Q: The target is a four-helix bundle protein from the FCB group, and the binder is a nanobody.

Target sequence: MRQNDLLIRTFTFGVNCLKFLRILPNDPEGKLIRFQLGKSATSIGANYEESQTGSSKADFKNKVKIALREARESNFWLRVLEKLDGYDSEEFKALLNESNELKNILATIVNNTKL

Starting design: DVQLVESGGGLVQAGGSLRLSCAASGFTFSDYAMYWGRQAPGKGREWVSGISDDGTMTAYASSVKGRFTISRDNAKNTLYLQMNNLKPEDTALYYCVKGPFYFTEDEPGWDDFEYWGQGTQVTVSS

Folding the sequences together gives this model.
């Protein structure tokens, strides 16, 4: 994946998660998951974008590791939502799938970045 | 002043269909998520469905999924709920609800949202 494509993809994922979270009922589990997922999902792109401005290969790898951690957390919260009622739309499934793909892409970048 | 006016309710036989409409005014409709809620006799308010500001994301309560379709027309400031294969359990007063501009951990609970319509009655006979 080209650098600009992943920047756009991680940014877009965060935005789409926020749009989806907006339409959920504001019950106790919704409040918890909405806050946690909104924070983690938007942090993927924020950290990946910061990795592009680093001054060393070690700094790049470290920032991508942070983005990876956020992608893993986002995938976790989406899997929690999948087990609750009302989270089986095609839009939701697309978000869940994208979180898993971003997790795998970022993990590959970390593994391939040799210091 | 925010106004939400529901219409399209009525009496229908089980298995039938109705289409609800909500005319919105007093705010920039296209900036807000919108919801349908309902209240059956003797029960609390129930979230039924939600739709994002641009209409690209939808969500449904499990009790209505596959039978109800939420949609919006931002050019007409109108929210819709297409209800198919209606059941007696769907009998309720249905409300149009203005959603948040964005989420925070301080958002009010479902029953504390400030702007609700007056509701339109749906009665499903067996």
């Amino acid at each position: 994946m080209r650098q600009n494509d992943l920047l756009i993809r991680t940014f877009t994922f965060g935005v789409n998660c926020l749009k989806f979270l907006r339409i959920l009922p504001n019950d106790p589990e919704g409040k918890l998951i909405r806050f946690q997922l909104g924070k983690s999902a938007t942090s993927i792109g924020a950290n990946y974008e910061e990795s592009q401005t680093g001054s060393s290969k070690a700094d790049f790898k470290n920032k991508v590791k942070i983005a990876l951690r956020e992608a893993r957390e986002s995938n976790f919260w989406l899997r929690v939502l999948e087990k609750l009622d009302g989270y089986d739309s095609e839009e939701f499934k697309a978000l869940l799938n994208e979180s898993n793909e971003l997790k795998n892409i970022l993990a590959t970048i970390v593994n391939n970045t040799k210091l | 002043d925010v106004q939400l006016v529901e219409s399209g309710g009525g009496l229908v036989q089980a298995g039938g269909s109705l289409r609800l409409s909500c005319a919105a005014s007093g705010f920039t409709f296209s900036d807000y998520a919108m919801y349908w809620g309902r209240q059956a006799p003797g029960k609390g308010r129930e979230w039924v469905s939600g739709i994002s500001d641009d209409g690209t994301m939808t969500a449904y309560a499990s009790s209505v999924k596959g039978r109800f379709t939420i949609s919006r027309d931002n050019a007409k400031n109108t929210l819709y709920l297409q209800m198919n294969n209606l059941k007696p359990e769907d009998t309720a007063l249905y409300y149009c609800v203005k959603g948040p501009f964005y989420f925070t951990e301080d958002e009010p609970g479902w029953d504390d949202f400030e702007y609700w319509g007056q509701g339109t009655q749906v009665t499903v006979s067996s």

How does this design sit on the target?

A: It covers the end of a helix and the neighbouring loops. Binder A33 and Y35 in CDR1 meet target R22 and I23, while M57 in CDR2 lies against target N16, K19, F20 and E91. CDR3 reaches target N26 and R34, and framework W47 rests on target P25. Numbering is sequential along each chain and follows no antibody scheme. All structures and binding effects here are predictions, not experimental findings.

Q: Which direction does binding move with Y35I?

A: Downward, in the prediction. Y35 lies against target I23 and hydrogen-bonds to the backbone of target R22. With isoleucine, the binder cannot be placed reliably, plausibly because it lacks tyrosine's reach and hydroxyl. The starting design remains the parent sequence, the best so far and the basis for the next candidate.

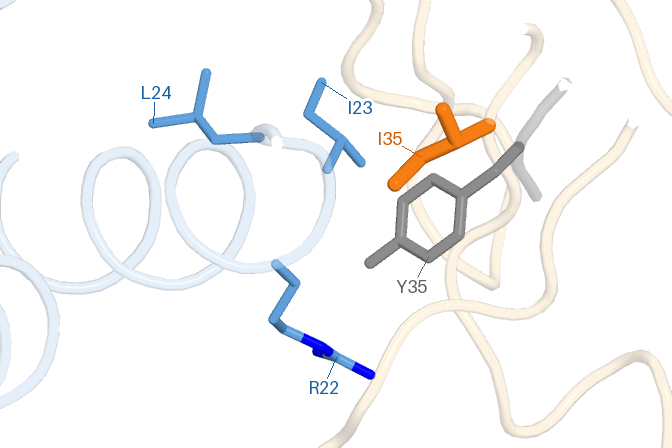
Y35I beside target R22, I23 and L24, with the old side chain gray, the new one orange and target residues blue. These views use one predicted model apiece and draw its polar contacts as dashes; the text goes by what most predictions agree on, which may be fewer bonds.

Q: Does T56I give the target a stronger partner than the parent sequence?

A: No, a weaker one is predicted, so T56 stays. This CDR2 threonine only grazes target E91, yet the isoleucine candidate has no dependable binding position. So slight a contact does not explain the loss.

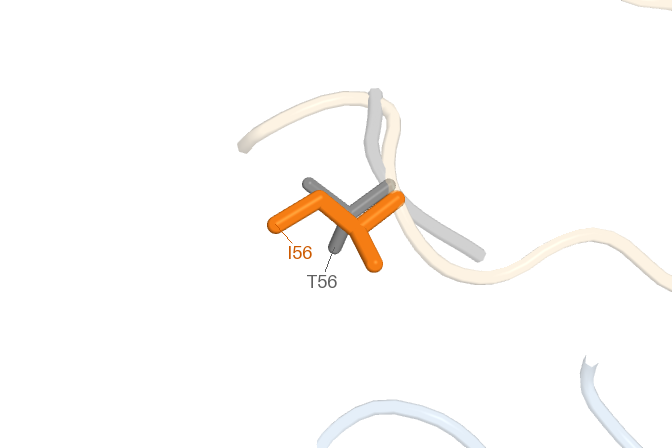
T56I, with no target residue close enough to be drawn.

Q: Tell me whether E107T leaves the binder binding better or worse.

A: Better, as modelled, and E107T enters the parent sequence. In CDR3, E107 forms a salt bridge with target R34 and a backbone hydrogen bond with target N26. Threonine gives up the bridge, keeps the bond and adds a backbone bond with target K31. Nearby, binder F103 loses target L18, and E105 loses target F35. A short, neutral side chain may suit this loop well enough to outweigh those losses.

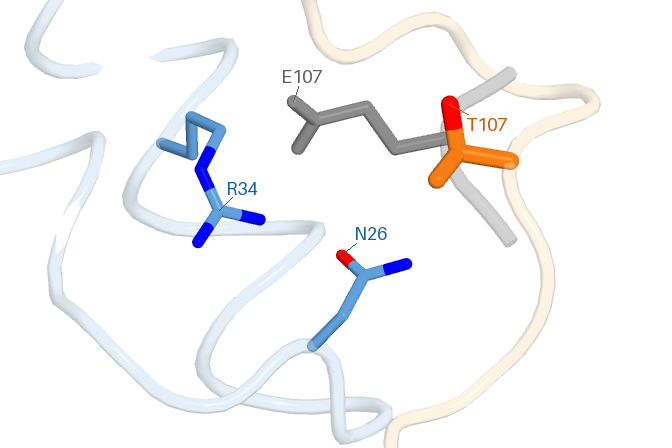
E107T with target N26 and R34.

Q: What does A33P do to recognition of the target?

A: Predicted recognition improves, and A33P is carried forward. Both alanine and proline rest against target R22, and the candidate regains a backbone hydrogen bond between binder F101 and that arginine. Proline restricts the backbone, so it may steady CDR1 in a suitable shape.

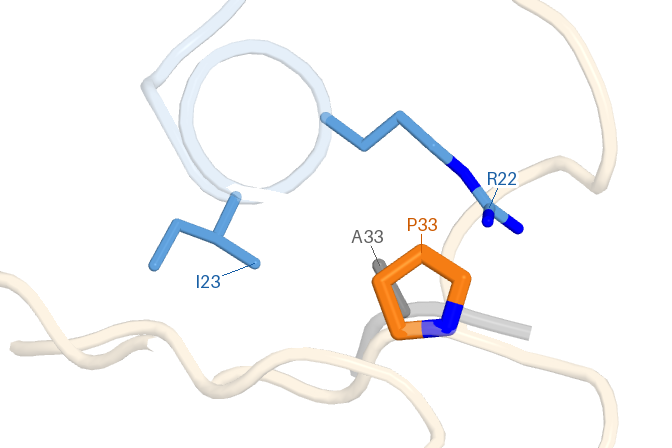
A33P with target R22 and I23.

Q: Does F103E weaken or strengthen the association?

A: It greatly weakens the computed association, so F103 stays. This CDR3 ring lies against target R22, N26 and R34, whereas glutamate offers just a salt bridge to R34. Hydrogen bonds shift elsewhere, and binder F113 loses target N26. A charge pair seems a poor substitute for a broad aromatic surface here.

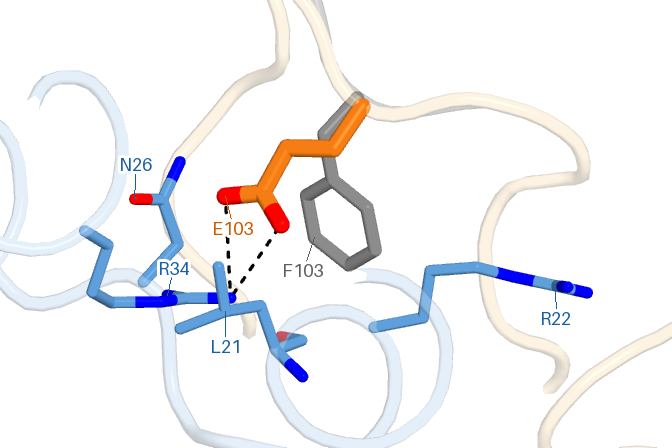
F103E with target L21, R22, N26 and R34.

Q: Describe how Y35V+M57Y binds compared with the parent sequence.

A: It is predicted to bind far more weakly, and neither mutation is kept. Valine loses Y35's hold on target R22 and I23, while Y57 touches the same target residues as methionine: N16, K19, F20, E91 and L95. Binder T58 also loses its hydrogen bonds to target S89 and E91. Given Y35I, position 35 is the likelier cause, but M57Y is not tested alone.

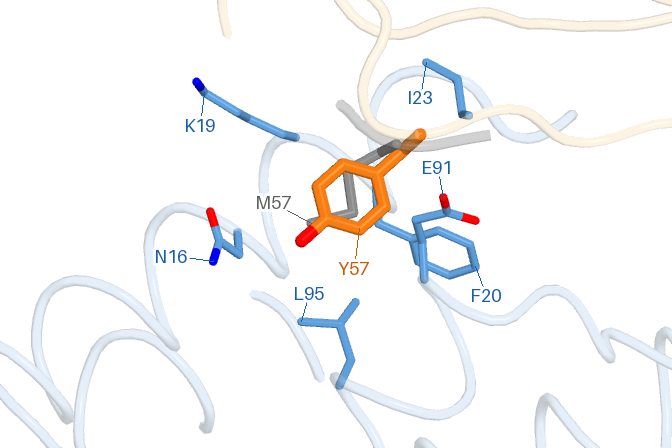
M57Y with target N16, K19, F20, I23, E91 and L95.

Q: Which way does binding move with T104D?

A: Nowhere; predicted binding stays about flat, and the parent sequence keeps T104. Neither side chain at this CDR3 position makes lasting contact with the target, which may be why the charge is tolerated. A backbone bond between binder T107 and target K31, which comes and goes between models, brings no clear benefit.

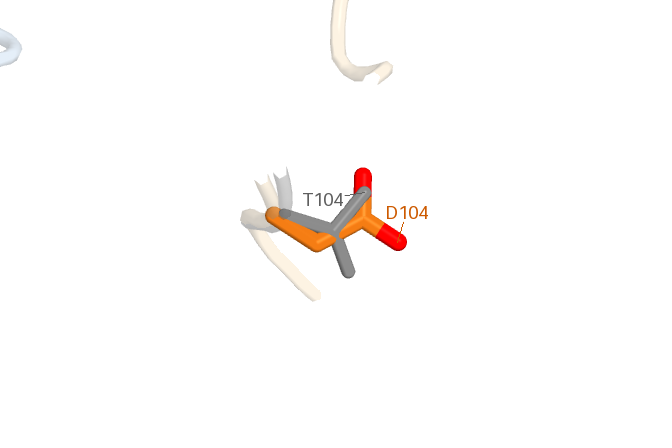
T104D, with no target residue near enough to be shown.

Q: Is T56N+G109D a stronger partner for the target than the parent sequence?

A: No, it is modelled as a much weaker one, and both mutations are dropped. In the parent sequence, T56 brushes target K19 and E91, and G109 in CDR3 brushes target N26. The candidate has no reliable placement, so its contacts are unknown. Aspartate might be repelled by target D27, but T56I shows that position 56 can be sensitive too.

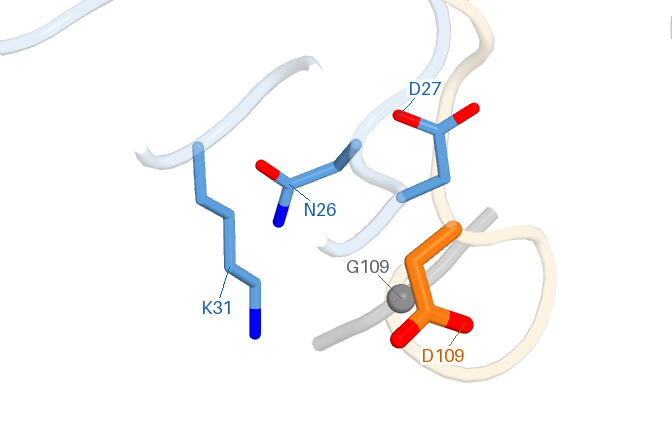
G109D with target N26, D27 and K31, the candidate laid onto the earlier design's pose.

Q: Does P100R+F113P leave binding better or worse?

A: Far worse, by prediction, so the parent sequence stands. Both positions are in CDR3. Arginine at 100 only skims target R22, as proline does, while proline at 113 loses the phenylalanine's contact with target N26. The salt bridge from binder D53 to target R22 also goes. Lost aromatic packing and a loop reshaped by the proline changes could both contribute.

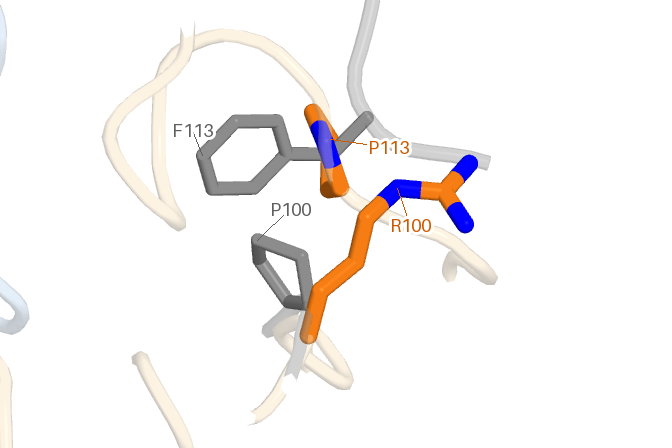
F113P and P100R, with the old binder laid onto the new pose and no target residue close enough to be drawn.

Q: Help me understand the effect of G109L+F113Y on recognition.

A: Recognition is predicted to improve, and both mutations join the parent sequence. Where glycine hardly reaches target N26, leucine lies along N26, D27 and P28. Tyrosine keeps the ring contact at 113 and adds a hydrogen bond to the backbone of target N26. Binder W47 also gains contact with target L24 and Y87. Both mutations plausibly help enclose this target loop, though their contributions cannot be separated.

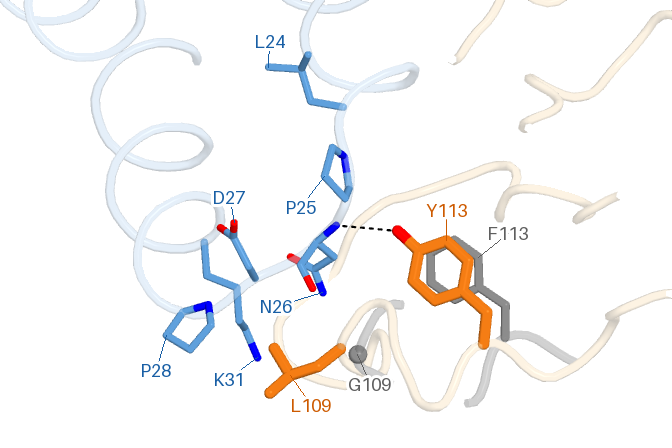
G109L and F113Y with target L24, P25, N26, D27, P28 and K31.

Q: Does S52M weaken or strengthen the association with the target?

A: It weakens it sharply in the model, so S52 stays. This CDR2 serine just grazes target I23, while methionine presses against target K19, R22 and I23. In exchange, binder P33 loses target R22, and W47 loses its hold on target I23 and L24. The larger side chain probably wedges its neighbours away from the helix.

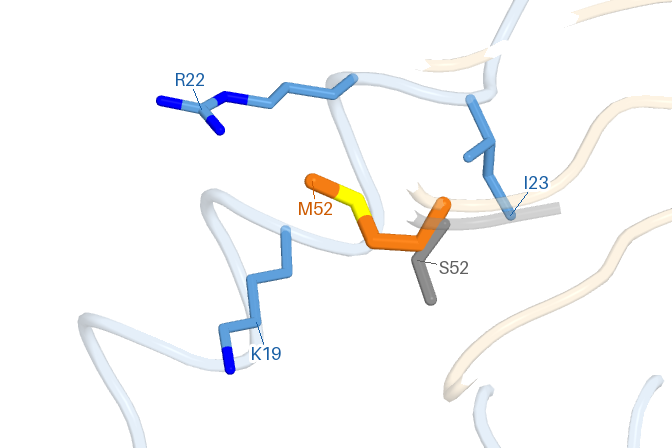
S52M with target K19, R22 and I23.

Q: How does the P33H candidate bind compared with the parent sequence?

A: Much more weakly, as computed, and P33 is retained. Histidine keeps proline's contact with target R22 and even adds a hydrogen bond to its backbone, so the contacts do not explain the result. Added bulk or the loss of proline's rigidity may be responsible.

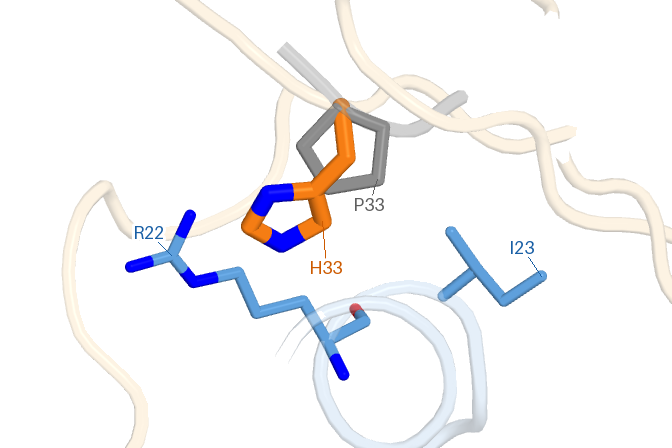
P33H with target R22 and I23.

Q: In which direction does T107D move binding?

A: Downward, according to the prediction, so T107 stays. Aspartate keeps the backbone bond with target N26 and adds one with target K31. Binder F103 and E105 gain target F35, but across the interface W47, T58 and Y60 lose contacts with target Y87, E91 and D88, respectively. Since glutamate also fares worse than threonine, negative charge may be unwelcome at 107.

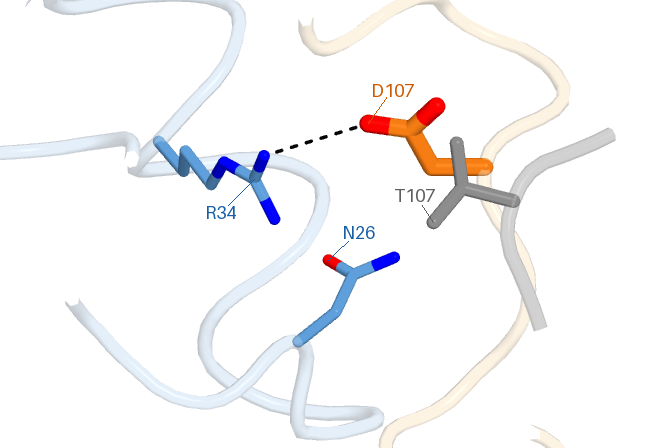
T107D with target N26 and R34.

Q: Does G50I give the target a stronger partner?

A: No, a far weaker one is expected, and G50 remains. This CDR2 glycine sits just within reach of target I23, and with isoleucine no convincing bound arrangement emerges. There is probably no room for a branched side chain.

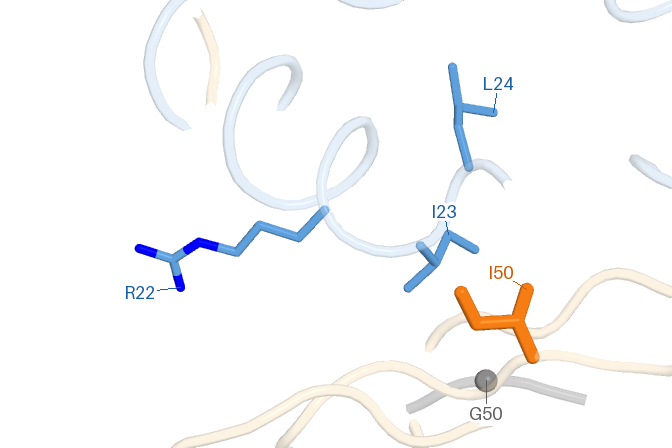
G50I with target R22, I23 and L24.

Q: Tell me whether Y113R binds better or worse than the parent sequence.

A: Far worse, as modelled, so Y113 stays. Tyrosine rests against target N26 and bonds to its backbone, whereas arginine finds no stable contact. Binder W47, T58 and A59 also lose interactions with target I23, E91 and F20, respectively. The ring appears to help seat the binder in a way that a flexible, charged chain does not.

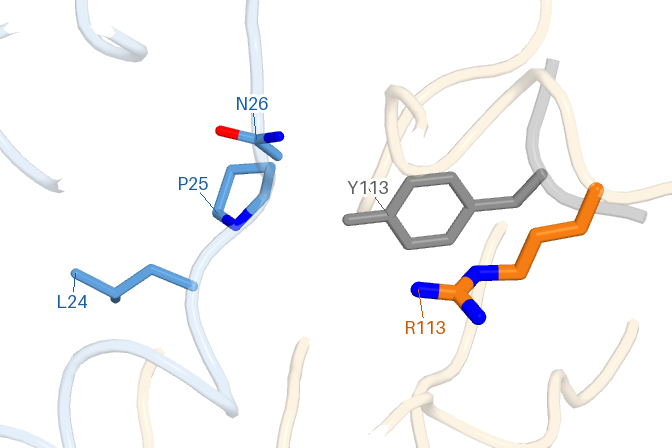
Y113R with target L24, P25 and N26.

Q: How does Y35W+Y113Q affect recognition?

A: Predicted recognition suffers badly, and neither mutation is adopted. Tryptophan moves position 35's hydrogen bond from the backbone of target R22 to that of I23, and lies against target I23 and L24. Binder W47 loses those same residues, which suggests crowding. Glutamine meanwhile loses Y113's hold on target N26, so either mutation could account for the drop.

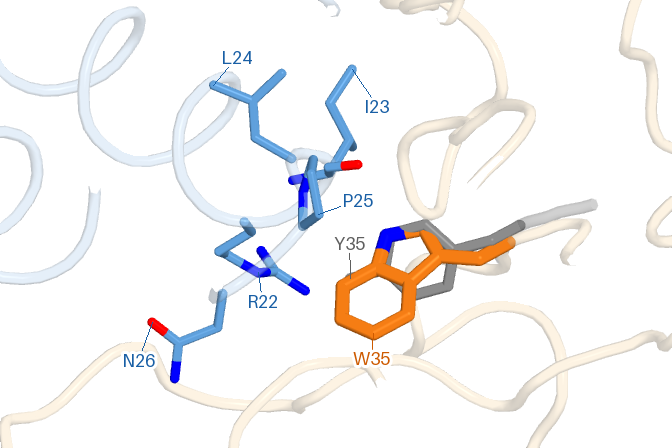
Y35W with target R22, I23, L24, P25 and N26.

Q: Which design comes out best overall?

A: The one carrying A33P+E107T+G109L+F113Y. It is predicted to bind far better than the starting design, and its interface is modelled with confidence.

Final design: DVQLVESGGGLVQAGGSLRLSCAASGFTFSDYPMYWGRQAPGKGREWVSGISDDGTMTAYASSVKGRFTISRDNAKNTLYLQMNNLKPEDTALYYCVKGPFYFTEDTPLWDDYEYWGQGTQVTVSS

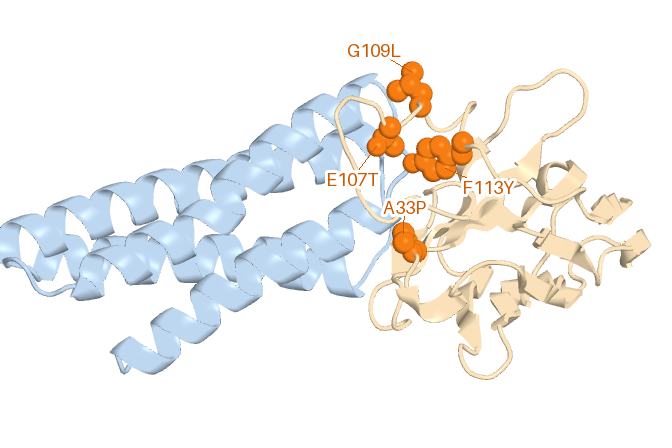
The whole final complex, with the target pale blue, the binder pale orange and the side chains that differ from the start as orange spheres.

Q: What does this target want from a binder?

A: The predictions favor a close fit around target R22 and I23 and the loop from L24 to P28, with hydrogen bonds to the target's backbone. At the helix end, they favor proline at binder position 33 and tyrosine at 35, beside W47. Around target N26, they favor phenylalanine at binder 103, a small neutral threonine at 107, and leucine at 109 together with tyrosine at 113. Binder M57 through Y60 extend the interface toward target F20 and the D88 to E91 stretch, though no candidate isolates their preferences.

The predictions disfavor bulk at binder 50 and 52, histidine at 33, acidic residues at 103 and 107, and loss of either tyrosine at 35 or 113. Binder T56 also seems best left alone, while 104 tolerates aspartate. An added salt bridge or contact offers no assured gain in predicted binding, particularly when it displaces the packing around it.